# Reading a Nanobody Interface, One Swap at a Time

The target is an HK97 gp10 family phage protein from Limosilactobacillus; the sequence shown may be a single domain of it.

Target sequence: MSKNFVKLEGITELSNGLKDRTHMSDVKAIVKQNGAELQSKAQDNMDQAYTKGYSTGATKRSTSVRIADRGLTAIVGPHTKYFSYLEYGTRFMDAKPTLGPALTYQALRFVDQLNRLFM

Starting binder, a nanobody: QVQLVESGGGLVQAGGSLRLSCAASGFTDGYYYTHWYRQAPGKEREWVAAIDSSGDDTHYADSVKGRFTISRDNAKNTVYLQMNSLKPEDTAVYYCNVLYLTGDGRIRQYWGQGTQVTVSS

Predicted structure:
């Protein structure tokens, strides 16, 4: 996977009767909602972290969410080639992480919602 | 690398008590829930109780509320299910399960091998 994208992967390894049509529909809804929220959080972080407006617009506008694996995976990230330099820094520029922290934040909400579904 | 090992099952008379343990290895950090499930012969697996990795958030199926208590010891990375006032209908293989969040945003599911609980009348 490109360093420009992160994934929220729903439960593809469900076994022993946890996987049924009703719960699978709910899992897909949770994936879709959390993908959209992750996109928004990443874009908000970009607004806060990228202090020079001429670069924030392109990366923010390019940030997309794509649903994969029959609805069980959300893939989120920007499409600019220079995003990795912004996120991880270079020898000459300090890192300005946006997508990584958004993933950390959103993944907690994602795991909480998934766990509660099966209670 | 991740392993869950249940222990503490056995034969007990109705009204008795048992404490099950689920010892985890291969992960210690992060936010996750440990669940107990049980499965009697010829029946679908049934969710029993859950506790989050902090130990502060606990949940119980209606059929066990007031009789079972889930807890954890983070120093030992072990989750316990204290089962009191046991009934013949509690007879089952008990499994622990973890939905673990990896650092890359993936949810991974792990199961133990199970421990047999038999409650005689």
């Amino acid at each position: 996977m490109s360093k420009n994208f992160v994934k929220l992967e729903g439960i593809t390894e469900l076994s022993n009767g946890l996987k049924d049509r009703t719960h699978m529909s709910d899992v897909k809804a949770i994936v879709k909602q959390n993908g959209a929220e992750l996109q928004s959080k990443a874009q908000d972080n970009m607004d806060q972290a990228y202090t020079k407006g001429y670069s924030t617009g392109a990366t923010k506008r390019s940030t997309s969410v794509r649903i994969a694996d029959r609805g069980l995976t959300a893939i989120v990230g920007p499409h600019t080639k220079y995003f990795s330099y912004l996120e991880y820094g270079t020898r000459f520029m300090d890192a300005k992480p946006t997508l990584g922290p958004a993933l950390t934040y959103q993944a907690l909400r994602f795991v909480d919602q998934l766990n509660r579904l099966f209670m | 690398q991740v392993q869950l090992v249940e222990s503490g099952g056995g034969l007990v008379q109705a009204g008795g008590s048992l404490r099950l343990s689920c010892a985890a290895s291969g992960f210690t950090d992060g936010y996750y829930y440990t669940h107990w499930y049980r499965q009697a012969p010829g029946k679908e697996r049934e969710w029993v109780a859950a506790i989050d990795s902090s130990g502060d958030d606990t949940h119980y199926a209606d059929s066990v509320k007031g009789r079972f208590t889930i807890s954890r010891d983070n120093a030992k990375n072990t989750v316990y299910l204290q089962m009191n006032s046991l009934k013949p209908e509690d007879t089952a293989v008990y499994y622990c399960n973890v939905l673990y969040l990896t650092g890359d945003g993936r949810i991974r599911q792990y199961w133990g091998q199970g421990t047999q609980v038999t409650v005689s009348s």

The structures here are computed, and so are the outcomes: "better" and "worse" rest on predicted binding, not on measured affinity.

## Step 1: Y31->N / Y33->A / L101->I

As long as Y31->N / Y33->A / L101->I is included, the binder is predicted to fall far short of the working design, which at this point is the starting sequence. That sequence stays in place.

Y31 and Y33 sit in CDR1, and both hydrogen-bond to the target's D112. Y31 also rests on L108 and V111, and Y33 on N115 and M119. L101, in CDR3, covers A107. The model finds no reliable placement for the variant, so its new contacts can't be read. A likely factor is the loss of two aromatic rings at once, though the three swaps are not separated.

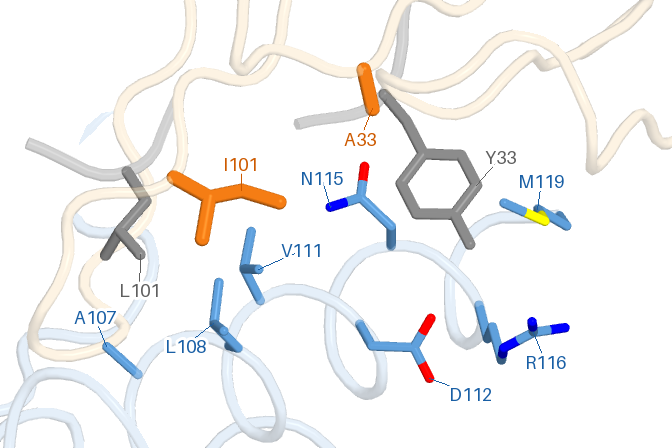
Close-up of Y33->A and L101->I laid onto the earlier design's pose, with target residues A107, L108, V111, D112, N115, R116 and M119; the old side chains are gray, the new ones orange and the target's residues blue. These views use one predicted model apiece and draw its polar contacts as dashes; the text counts only contacts that most of the models share.

## Step 2: L99->F

It is through L99->F alone that the binder is modified, and its predicted affinity for the target falls steeply. The starting sequence remains the working design.

L99 is a CDR3 residue that nestles against I11 and N115 of the target. Phenylalanine is just as greasy but larger and flatter, and the model can't place the variant with any confidence. Since this is a single swap, the loss belongs to it. The probable reason is size: the space that takes leucine may not take a ring.

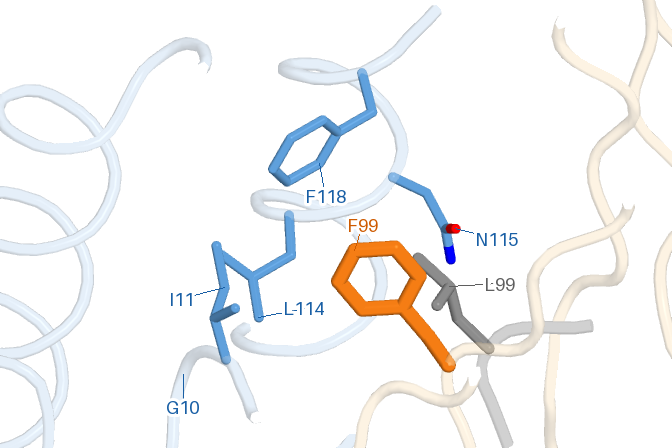
Close-up of L99->F, with target residues G10, I11, L114, N115 and F118.

## Step 3: H35->K / D57->S / I107->V

Should H35->K / D57->S / I107->V be made, recognition of the target is predicted to improve. All three swaps enter the working design.

In CDR1, H35 hydrogen-bonds to the target's N115 and touches M119; K35 keeps the first contact and drops the second. In CDR2, D57 gives up a salt bridge with the target's R116, and S57 puts nothing steady in its place. In CDR3, I107 lies on F110 and V111, while V107 reaches I11 and L114 as well, and its backbone now hydrogen-bonds with the backbone of E9.

Nearby, L99 gains V111 and L101 gains L108, while Y31 loses D112. The richer contacts around V107 may outweigh the lost salt bridge, but no single swap can claim the gain.

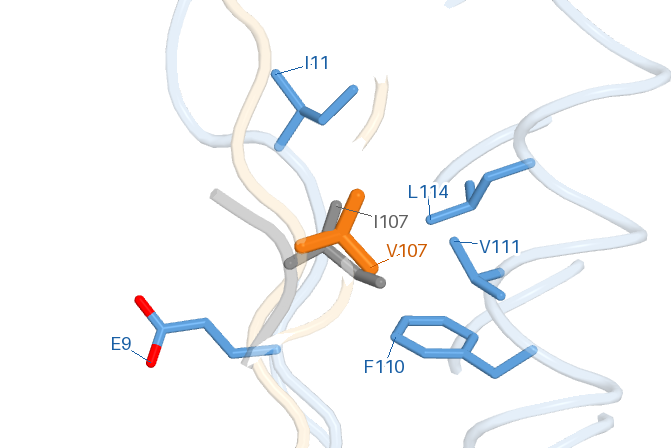
Close-up of I107->V, with target residues E9, I11, F110, V111 and L114.

## Step 4: V107->F

Binding of the binder after V107->F is predicted to be worse than that of the working design, so V107 stays.

This tests the new valine by itself. F107 still lies on the target's F110, V111 and L114, but it loses I11 and the backbone hydrogen bond with E9. The neighbors suffer too: Y33 no longer rests on D112, L99 leaves V111, and L101 leaves L108. The ring is probably too bulky here, pushing the loop away from contacts that a smaller side chain allows.

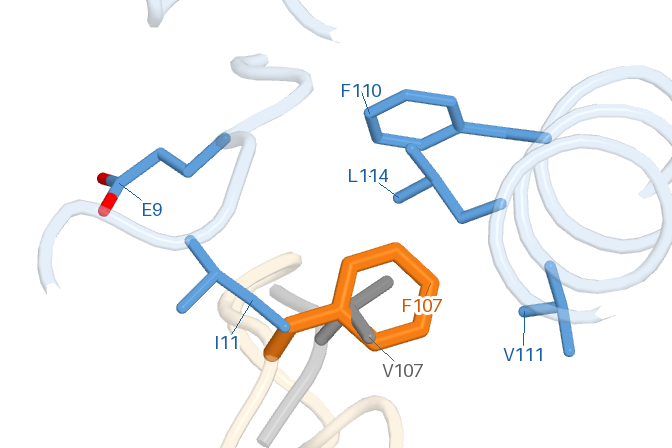
Close-up of V107->F, with target residues E9, I11, F110, V111 and L114.

## Step 5: D104->R

For the D104->R variant, the predicted strength of binding grows. R104 joins the working design.

Residue 104 is in CDR3, near the edge of the contact area. Before and after the swap, its side chain only grazes the target's K7 and L103. The charge flips from negative to positive, which beside a lysine would not be expected to help. The contacts therefore leave the gain unexplained, but as a single swap it can be credited to this position.

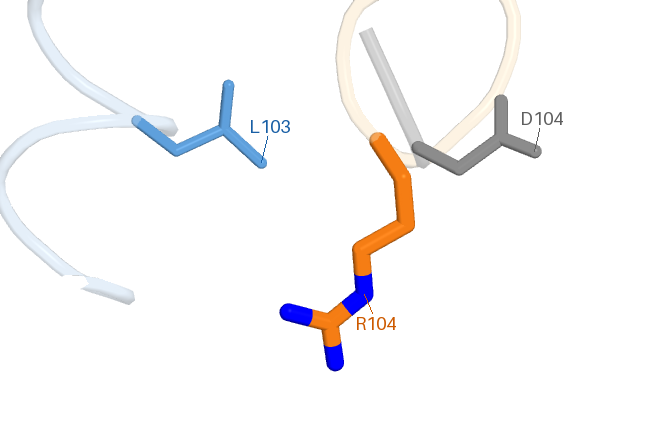
Close-up of D104->R, with target residue L103.

## Step 6: L101->I / R106->Q / V107->G

As long as L101->I / R106->Q / V107->G is included, the binder is expected to trail the working design by a wide margin. None of the three is kept.

All three positions are in CDR3. L101 covers the target's A107, L108 and V111; R106 lies along E9; V107 fills in against F110, V111 and L114. The variant has no dependable modelled pose. Glycine has no side chain to offer that greasy patch, which may be part of the trouble, but the swap at 106 also removes a positive charge beside the acidic E9. The shares can't be divided.

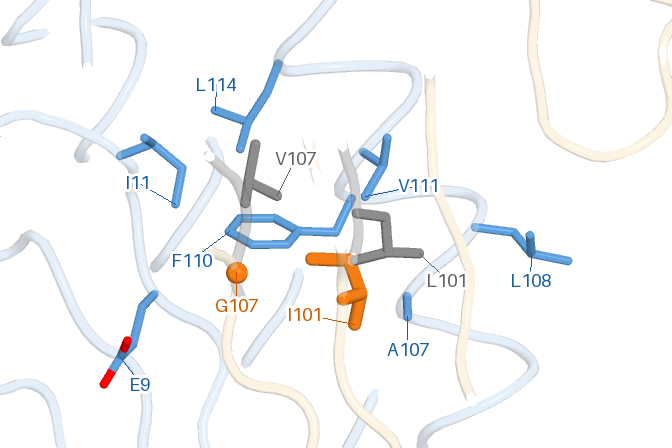
Close-up of V107->G and L101->I, with target residues E9, I11, A107, L108, F110, V111 and L114.

## Step 7: L101->W / R104->K / R108->Q

It is through L101->W / R104->K / R108->Q that the binder is modified, and its modelled affinity for the target drops sharply. The working design is unchanged.

L101 again starts out against A107, L108 and V111 of the target. R104 merely skims K7 and L103, and R108 has no lasting contact with the target at all. The new arrangement is too uncertain to interpret. Tryptophan is much larger than leucine, so crowding at 101 is a reasonable suspicion. R104->K keeps the positive charge, yet this step can't clear it of blame.

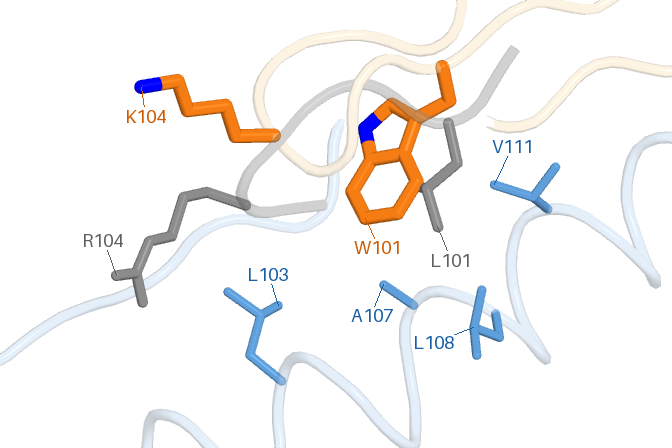
Close-up of L101->W and R104->K, with target residues L103, A107, L108 and V111.

## Step 8: S54->G

Should S54->G be made, recognition of the target is predicted to continue essentially unaltered. With no gain to bank, the working design keeps S54.

Residue 54 is in CDR2, and neither the serine nor the glycine makes a steady contact with the target. That fits the flat result: removing a small polar side chain that touches nothing should cost little. Positions like this may be free to change for other reasons, but they are not where this interface is won.

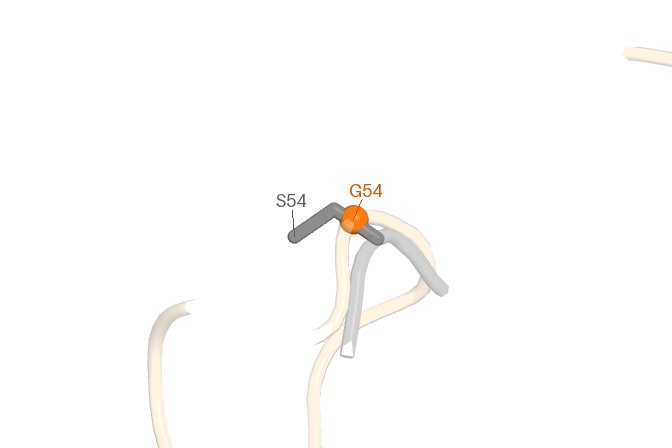
Close-up of S54->G, with no target residue near enough to be drawn.

## Step 9: L99->F / L101->F / G105->R

Binding of the binder after L99->F / L101->F / G105->R is predicted to be far worse than that of the working design, and all three swaps are dropped.

By now L99 touches I11, V111, L114 and N115 of the target, and its neighbor L101 touches A107, L108 and V111. G105 contributes through its backbone, which hydrogen-bonds with the backbone of E9. The model offers no trustworthy pose for the variant. L99->F alone already causes a large predicted loss in the starting sequence, so ring size is again a fair suspect. What the other two swaps add is unknown.

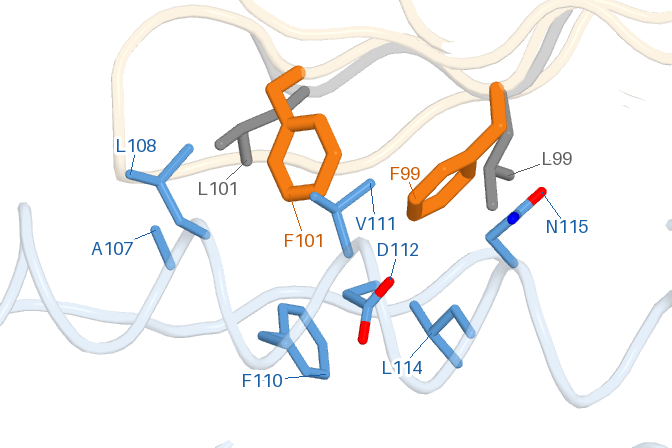
Close-up of L99->F and L101->F laid onto the earlier design's pose, with target residues A107, L108, F110, V111, D112, L114 and N115.

## Step 10: Y31->P / Y32->E / Y110->R

For the Y31->P / Y32->E / Y110->R variant, the predicted strength of binding grows. The three swaps are carried forward together.

Y31, in CDR1, rests on L108 and V111 of the target, and P31 gives up both. Next to it, Y32 touches nothing steadily, whereas E32 settles against V111. In CDR3, residue 110 has no lasting contact as either tyrosine or arginine, and L101 lets go of L108. On balance the contacts are not richer, so they don't explain the improvement, and the step doesn't show which swap matters.

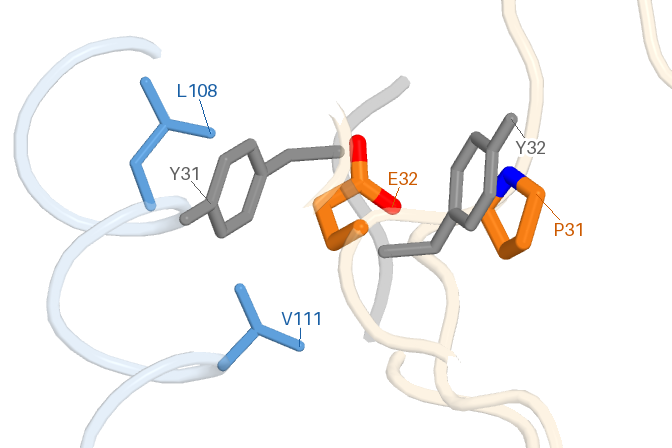
Close-up of Y31->P and Y32->E, the old binder laid onto the new pose, with target residues L108 and V111.

## Step 11: Y33->R / L99->I / R104->K

As long as Y33->R / L99->I / R104->K is included, the binder is predicted to underperform the working design badly. The working design stands.

Y33 now rests on V111, D112 and N115 of the target and hydrogen-bonds to D112. L99 keeps its four neighbors, I11, V111, L114 and N115, and R104 lies against L103. No clear pose emerges for the variant. Arginine could in principle attract the acidic D112, but it lacks tyrosine's aromatic ring, which may be what this spot needs. The combination leaves that open.

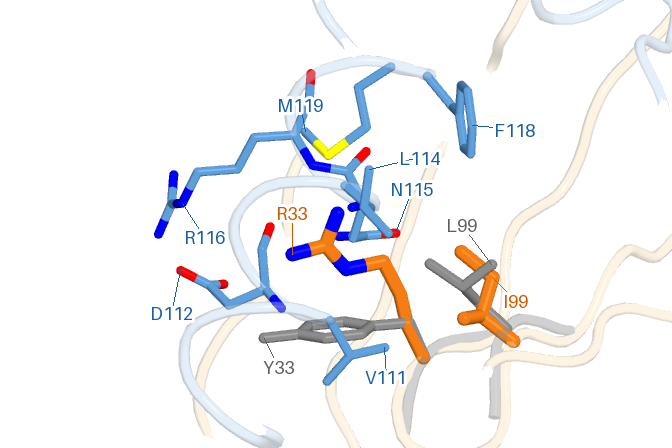
Close-up of L99->I and Y33->R laid onto the earlier design's pose, with target residues V111, D112, L114, N115, R116, F118 and M119.

## Step 12: L99->I

It is through L99->I alone that the binder is modified, and its predicted affinity for the target holds about steady. The working design retains L99.

I99 keeps only N115 of leucine's four target contacts. Elsewhere, the binder's R110 picks up a salt bridge with the target's E13, which may offset the loss. Isoleucine is close to leucine in size and greasiness, so a mild effect is plausible. The result also sheds light on the previous step: L99->I by itself does not reproduce that large loss, so Y33->R, R104->K or the combination must be involved.

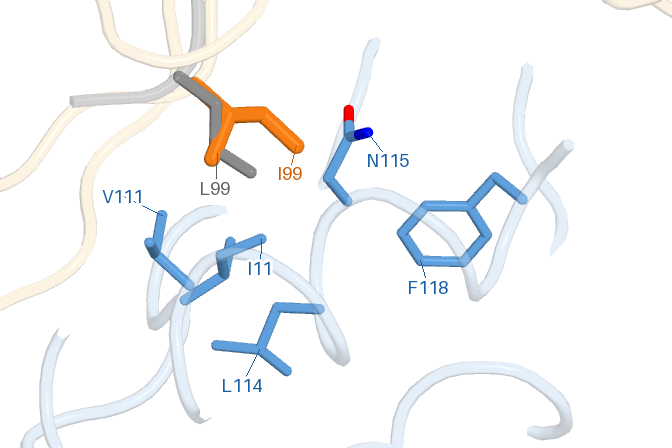
Close-up of L99->I, with target residues I11, V111, L114, N115 and F118.

## Step 13: Y33->L / K35->M / L99->T

Should Y33->L / K35->M / L99->T be made, recognition of the target is expected to deteriorate severely. All three original residues stay.

Y33 and K35, both in CDR1, supply hydrogen bonds to D112 and N115 of the target, while L99 adds greasy contact from CDR3. The replacements turn this around: leucine and methionine can't make side-chain hydrogen bonds of that kind, and threonine is smaller and more polar than leucine. That mismatch is a plausible cause, although the variant's own pose is too unsure to confirm it.

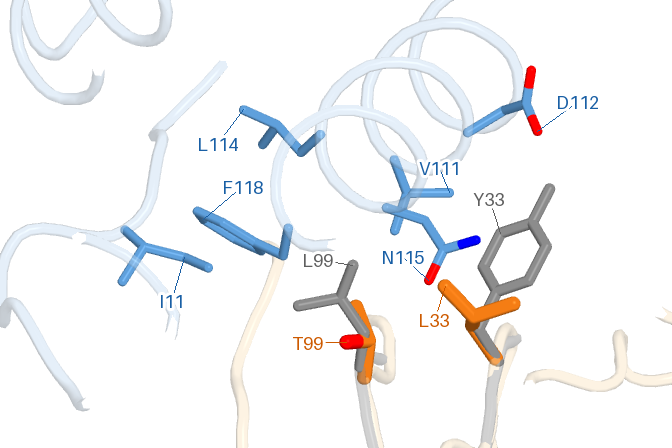
Close-up of Y33->L and L99->T laid onto the earlier design's pose, with target residues I11, V111, D112, L114, N115 and F118.

## Step 14: Y33->S / L99->E / G105->E

Binding of the binder after Y33->S / L99->E / G105->E is predicted to be much worse than that of the working design, which carries on as before.

Y33 loses its ring, L99 trades a greasy side chain for a charged one, and G105, whose backbone pairs with that of E9, gains an acidic side chain. The model can't settle where the variant sits. The clearest chemical objection is at 99, where a negative charge would face I11, V111 and L114, all greasy. The other two swaps may hurt as well.

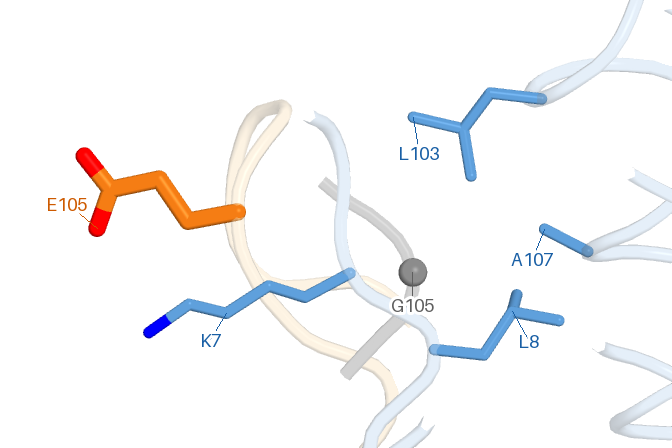
Close-up of G105->E laid onto the earlier design's pose, with target residues K7, L8, L103 and A107.

## Step 15: R104->D / V107->I / R110->Y

For the R104->D / V107->I / R110->Y variant, the predicted strength of binding shrinks greatly. The swaps return three CDR3 positions to their starting residues, and none is adopted.

Here the new pose can be read. D104 only brushes K7 and L103, where R104 lies firmly on L103. I107 holds F110 and V111 but loses L114, and the backbone hydrogen bonds from both 105 and 107 to E9 disappear. L99 also leaves L114, L101 leaves V111, and R106 comes close to the like-charged K7. Residue 110 touches nothing steadily either way. The lost pairing with E9 probably matters, but which swap disrupts it is not settled.

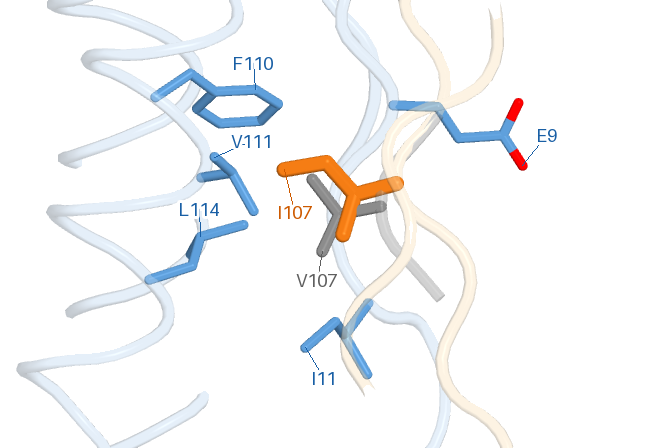
Close-up of V107->I, with target residues E9, I11, F110, V111 and L114.

## Step 16: Y33->D / H59->D / L99->V

As long as Y33->D / H59->D / L99->V is included, the binder is predicted to lag far behind the working design. Y33, H59 and L99 all remain.

Y33 meets D112 through a hydrogen bond, H59 in CDR2 rests on M119, and L99 reaches its usual four target residues. The variant's placement is unreliable. An aspartate at 33 would bring a negative charge up to the negative D112, so repulsion is a sensible inference. H59->D and L99->V are not tested separately.

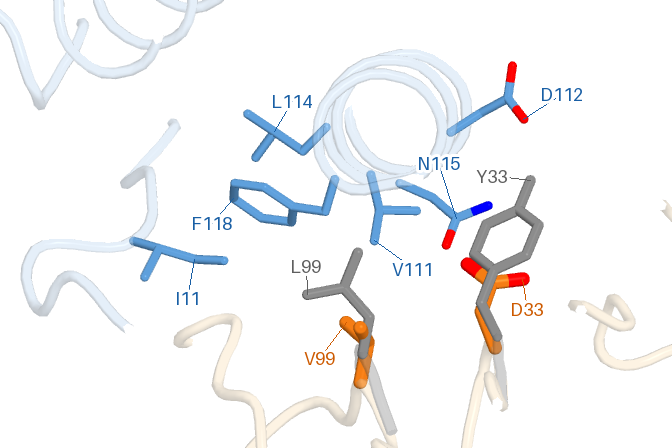
Close-up of Y33->D and L99->V laid onto the earlier design's pose, with target residues I11, V111, D112, L114, N115 and F118.

## Step 17: K35->Y / L101->F / Q109->E

It is through K35->Y / L101->F / Q109->E that the binder is modified, and its predicted affinity for the target falls a long way. The working design is left alone.

K35 hydrogen-bonds to N115 of the target, L101 covers A107 and V111, and Q109, late in CDR3, hydrogen-bonds to S15. Nothing firm can be said about the contacts afterward. Phenylalanine is bulkier than leucine and may not fit at 101, but three contact positions change together, so this stays a suspicion.

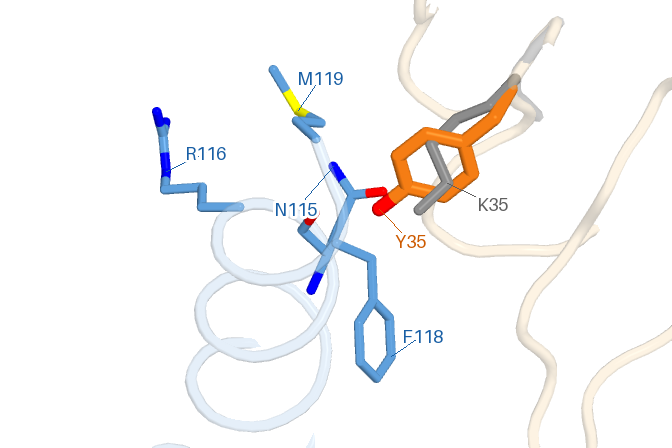
Close-up of K35->Y laid onto the earlier design's pose, with target residues N115, R116, F118 and M119.

## Step 18: Y33->G / K35->M / V107->S

Should Y33->G / K35->M / V107->S be made, recognition of the target is predicted to worsen dramatically. The working design keeps its tyrosine, lysine and valine.

Glycine strips position 33 of the side chain that meets V111, D112 and N115. Methionine can't replace the lysine's hydrogen bond to N115. Serine is small and polar where valine meets F110, V111 and L114. Losing so much side chain is the likely problem, but with no confident model of the variant, the three effects stay entangled.

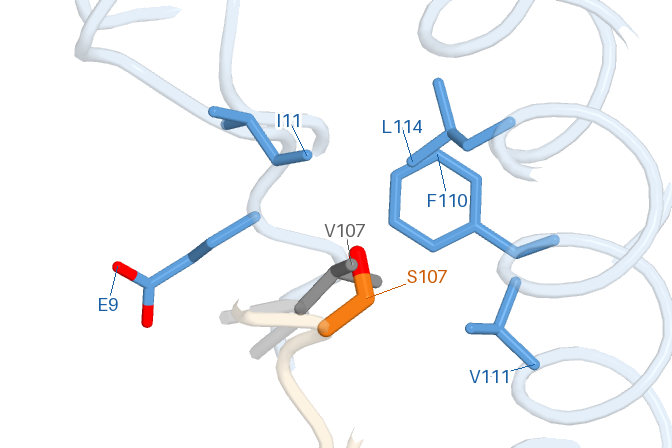
Close-up of V107->S laid onto the earlier design's pose, with target residues E9, I11, F110, V111 and L114.

## Step 19: L99->M / L101->R / G105->N

Binding of the binder after L99->M / L101->R / G105->N is predicted to be far worse than that of the working design. All three swaps are set aside.

L99 and L101 form the greasy face of CDR3, and G105 holds E9 through its backbone. Methionine stays greasy, but arginine brings a positive charge to a place that faces A107 and V111, neither of which can pair with it. That is the most evident clash of character, though the model gives no secure pose and the other swaps may contribute.

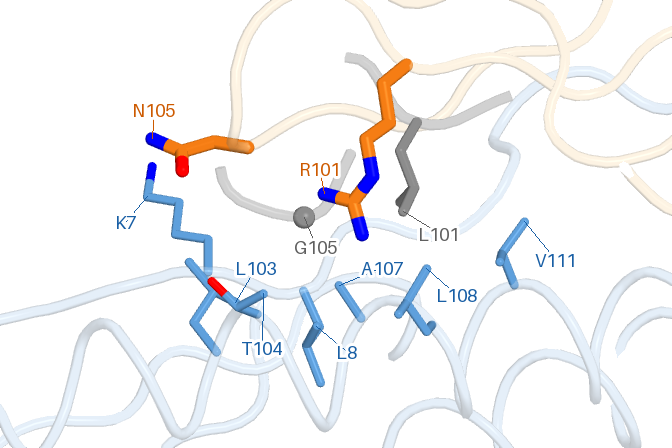
Close-up of G105->N and L101->R laid onto the earlier design's pose, with target residues K7, L8, L103, T104, A107, L108 and V111.

## The best design

The best design is the one reached at step 10. It carries Y31->P / Y32->E / H35->K / D57->S / D104->R / I107->V / Y110->R, and its binding is predicted to be far better than that of the starting sequence. Its modelled interface earns moderate confidence.

Final binder: QVQLVESGGGLVQAGGSLRLSCAASGFTDGPEYTKWYRQAPGKEREWVAAIDSSGDSTHYADSVKGRFTISRDNAKNTVYLQMNSLKPEDTAVYYCNVLYLTGRGRVRQRWGQGTQVTVSS

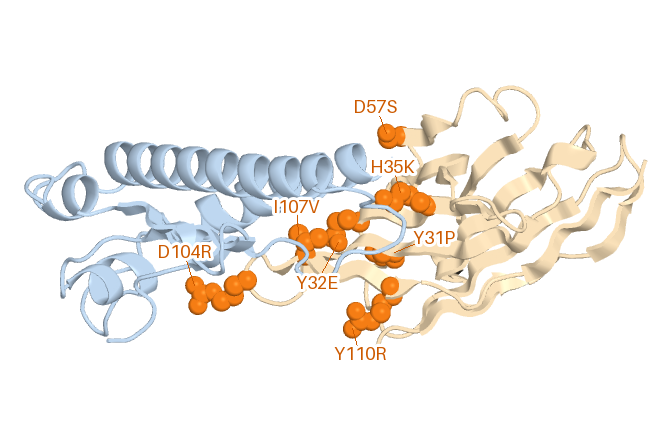
The whole final complex, with the target in pale blue, the binder in pale orange and the side chains that differ from the start as orange spheres.

## What this target wants from a binder

The predictions favor a greasy CDR3 set against the target's helix residues A107, F110, V111 and L114, with I11 alongside. Position 99 wants a mid-sized greasy side chain: leucine and isoleucine are about equal, while phenylalanine alone is strongly disfavored in the starting sequence. Leucine is the safe choice at 101, since isoleucine, tryptophan, phenylalanine and arginine all appear in failing combinations, though never alone. Valine suits 107. Phenylalanine alone is worse there, and glycine, serine and isoleucine occur only in combinations that fail.

Around the greasy center, polar contacts seem to matter. Y33 joins an aromatic ring to a hydrogen bond with D112, and every combination that replaces it does far worse. K35 hydrogen-bonds to N115, and Q109 to S15. R106 forms a salt bridge with E9, so a positive charge makes sense there. G105 and V107 hold E9 through their backbones, which argues for leaving the glycine alone, although its swaps are never isolated.

Arginine at 104 is favored over aspartate by a single swap, for reasons the contacts don't show. Position 54 looks indifferent to a change from serine to glycine. The benefits of P31, E32, K35, S57 and R110 come from grouped swaps, so each is best treated as part of a set.

What the predictions advise against is a large ring at 99 or 107. More tentatively, they also disfavor charge among the greasy CDR3 contacts, a negative side chain facing D112, and changing several contact residues at once.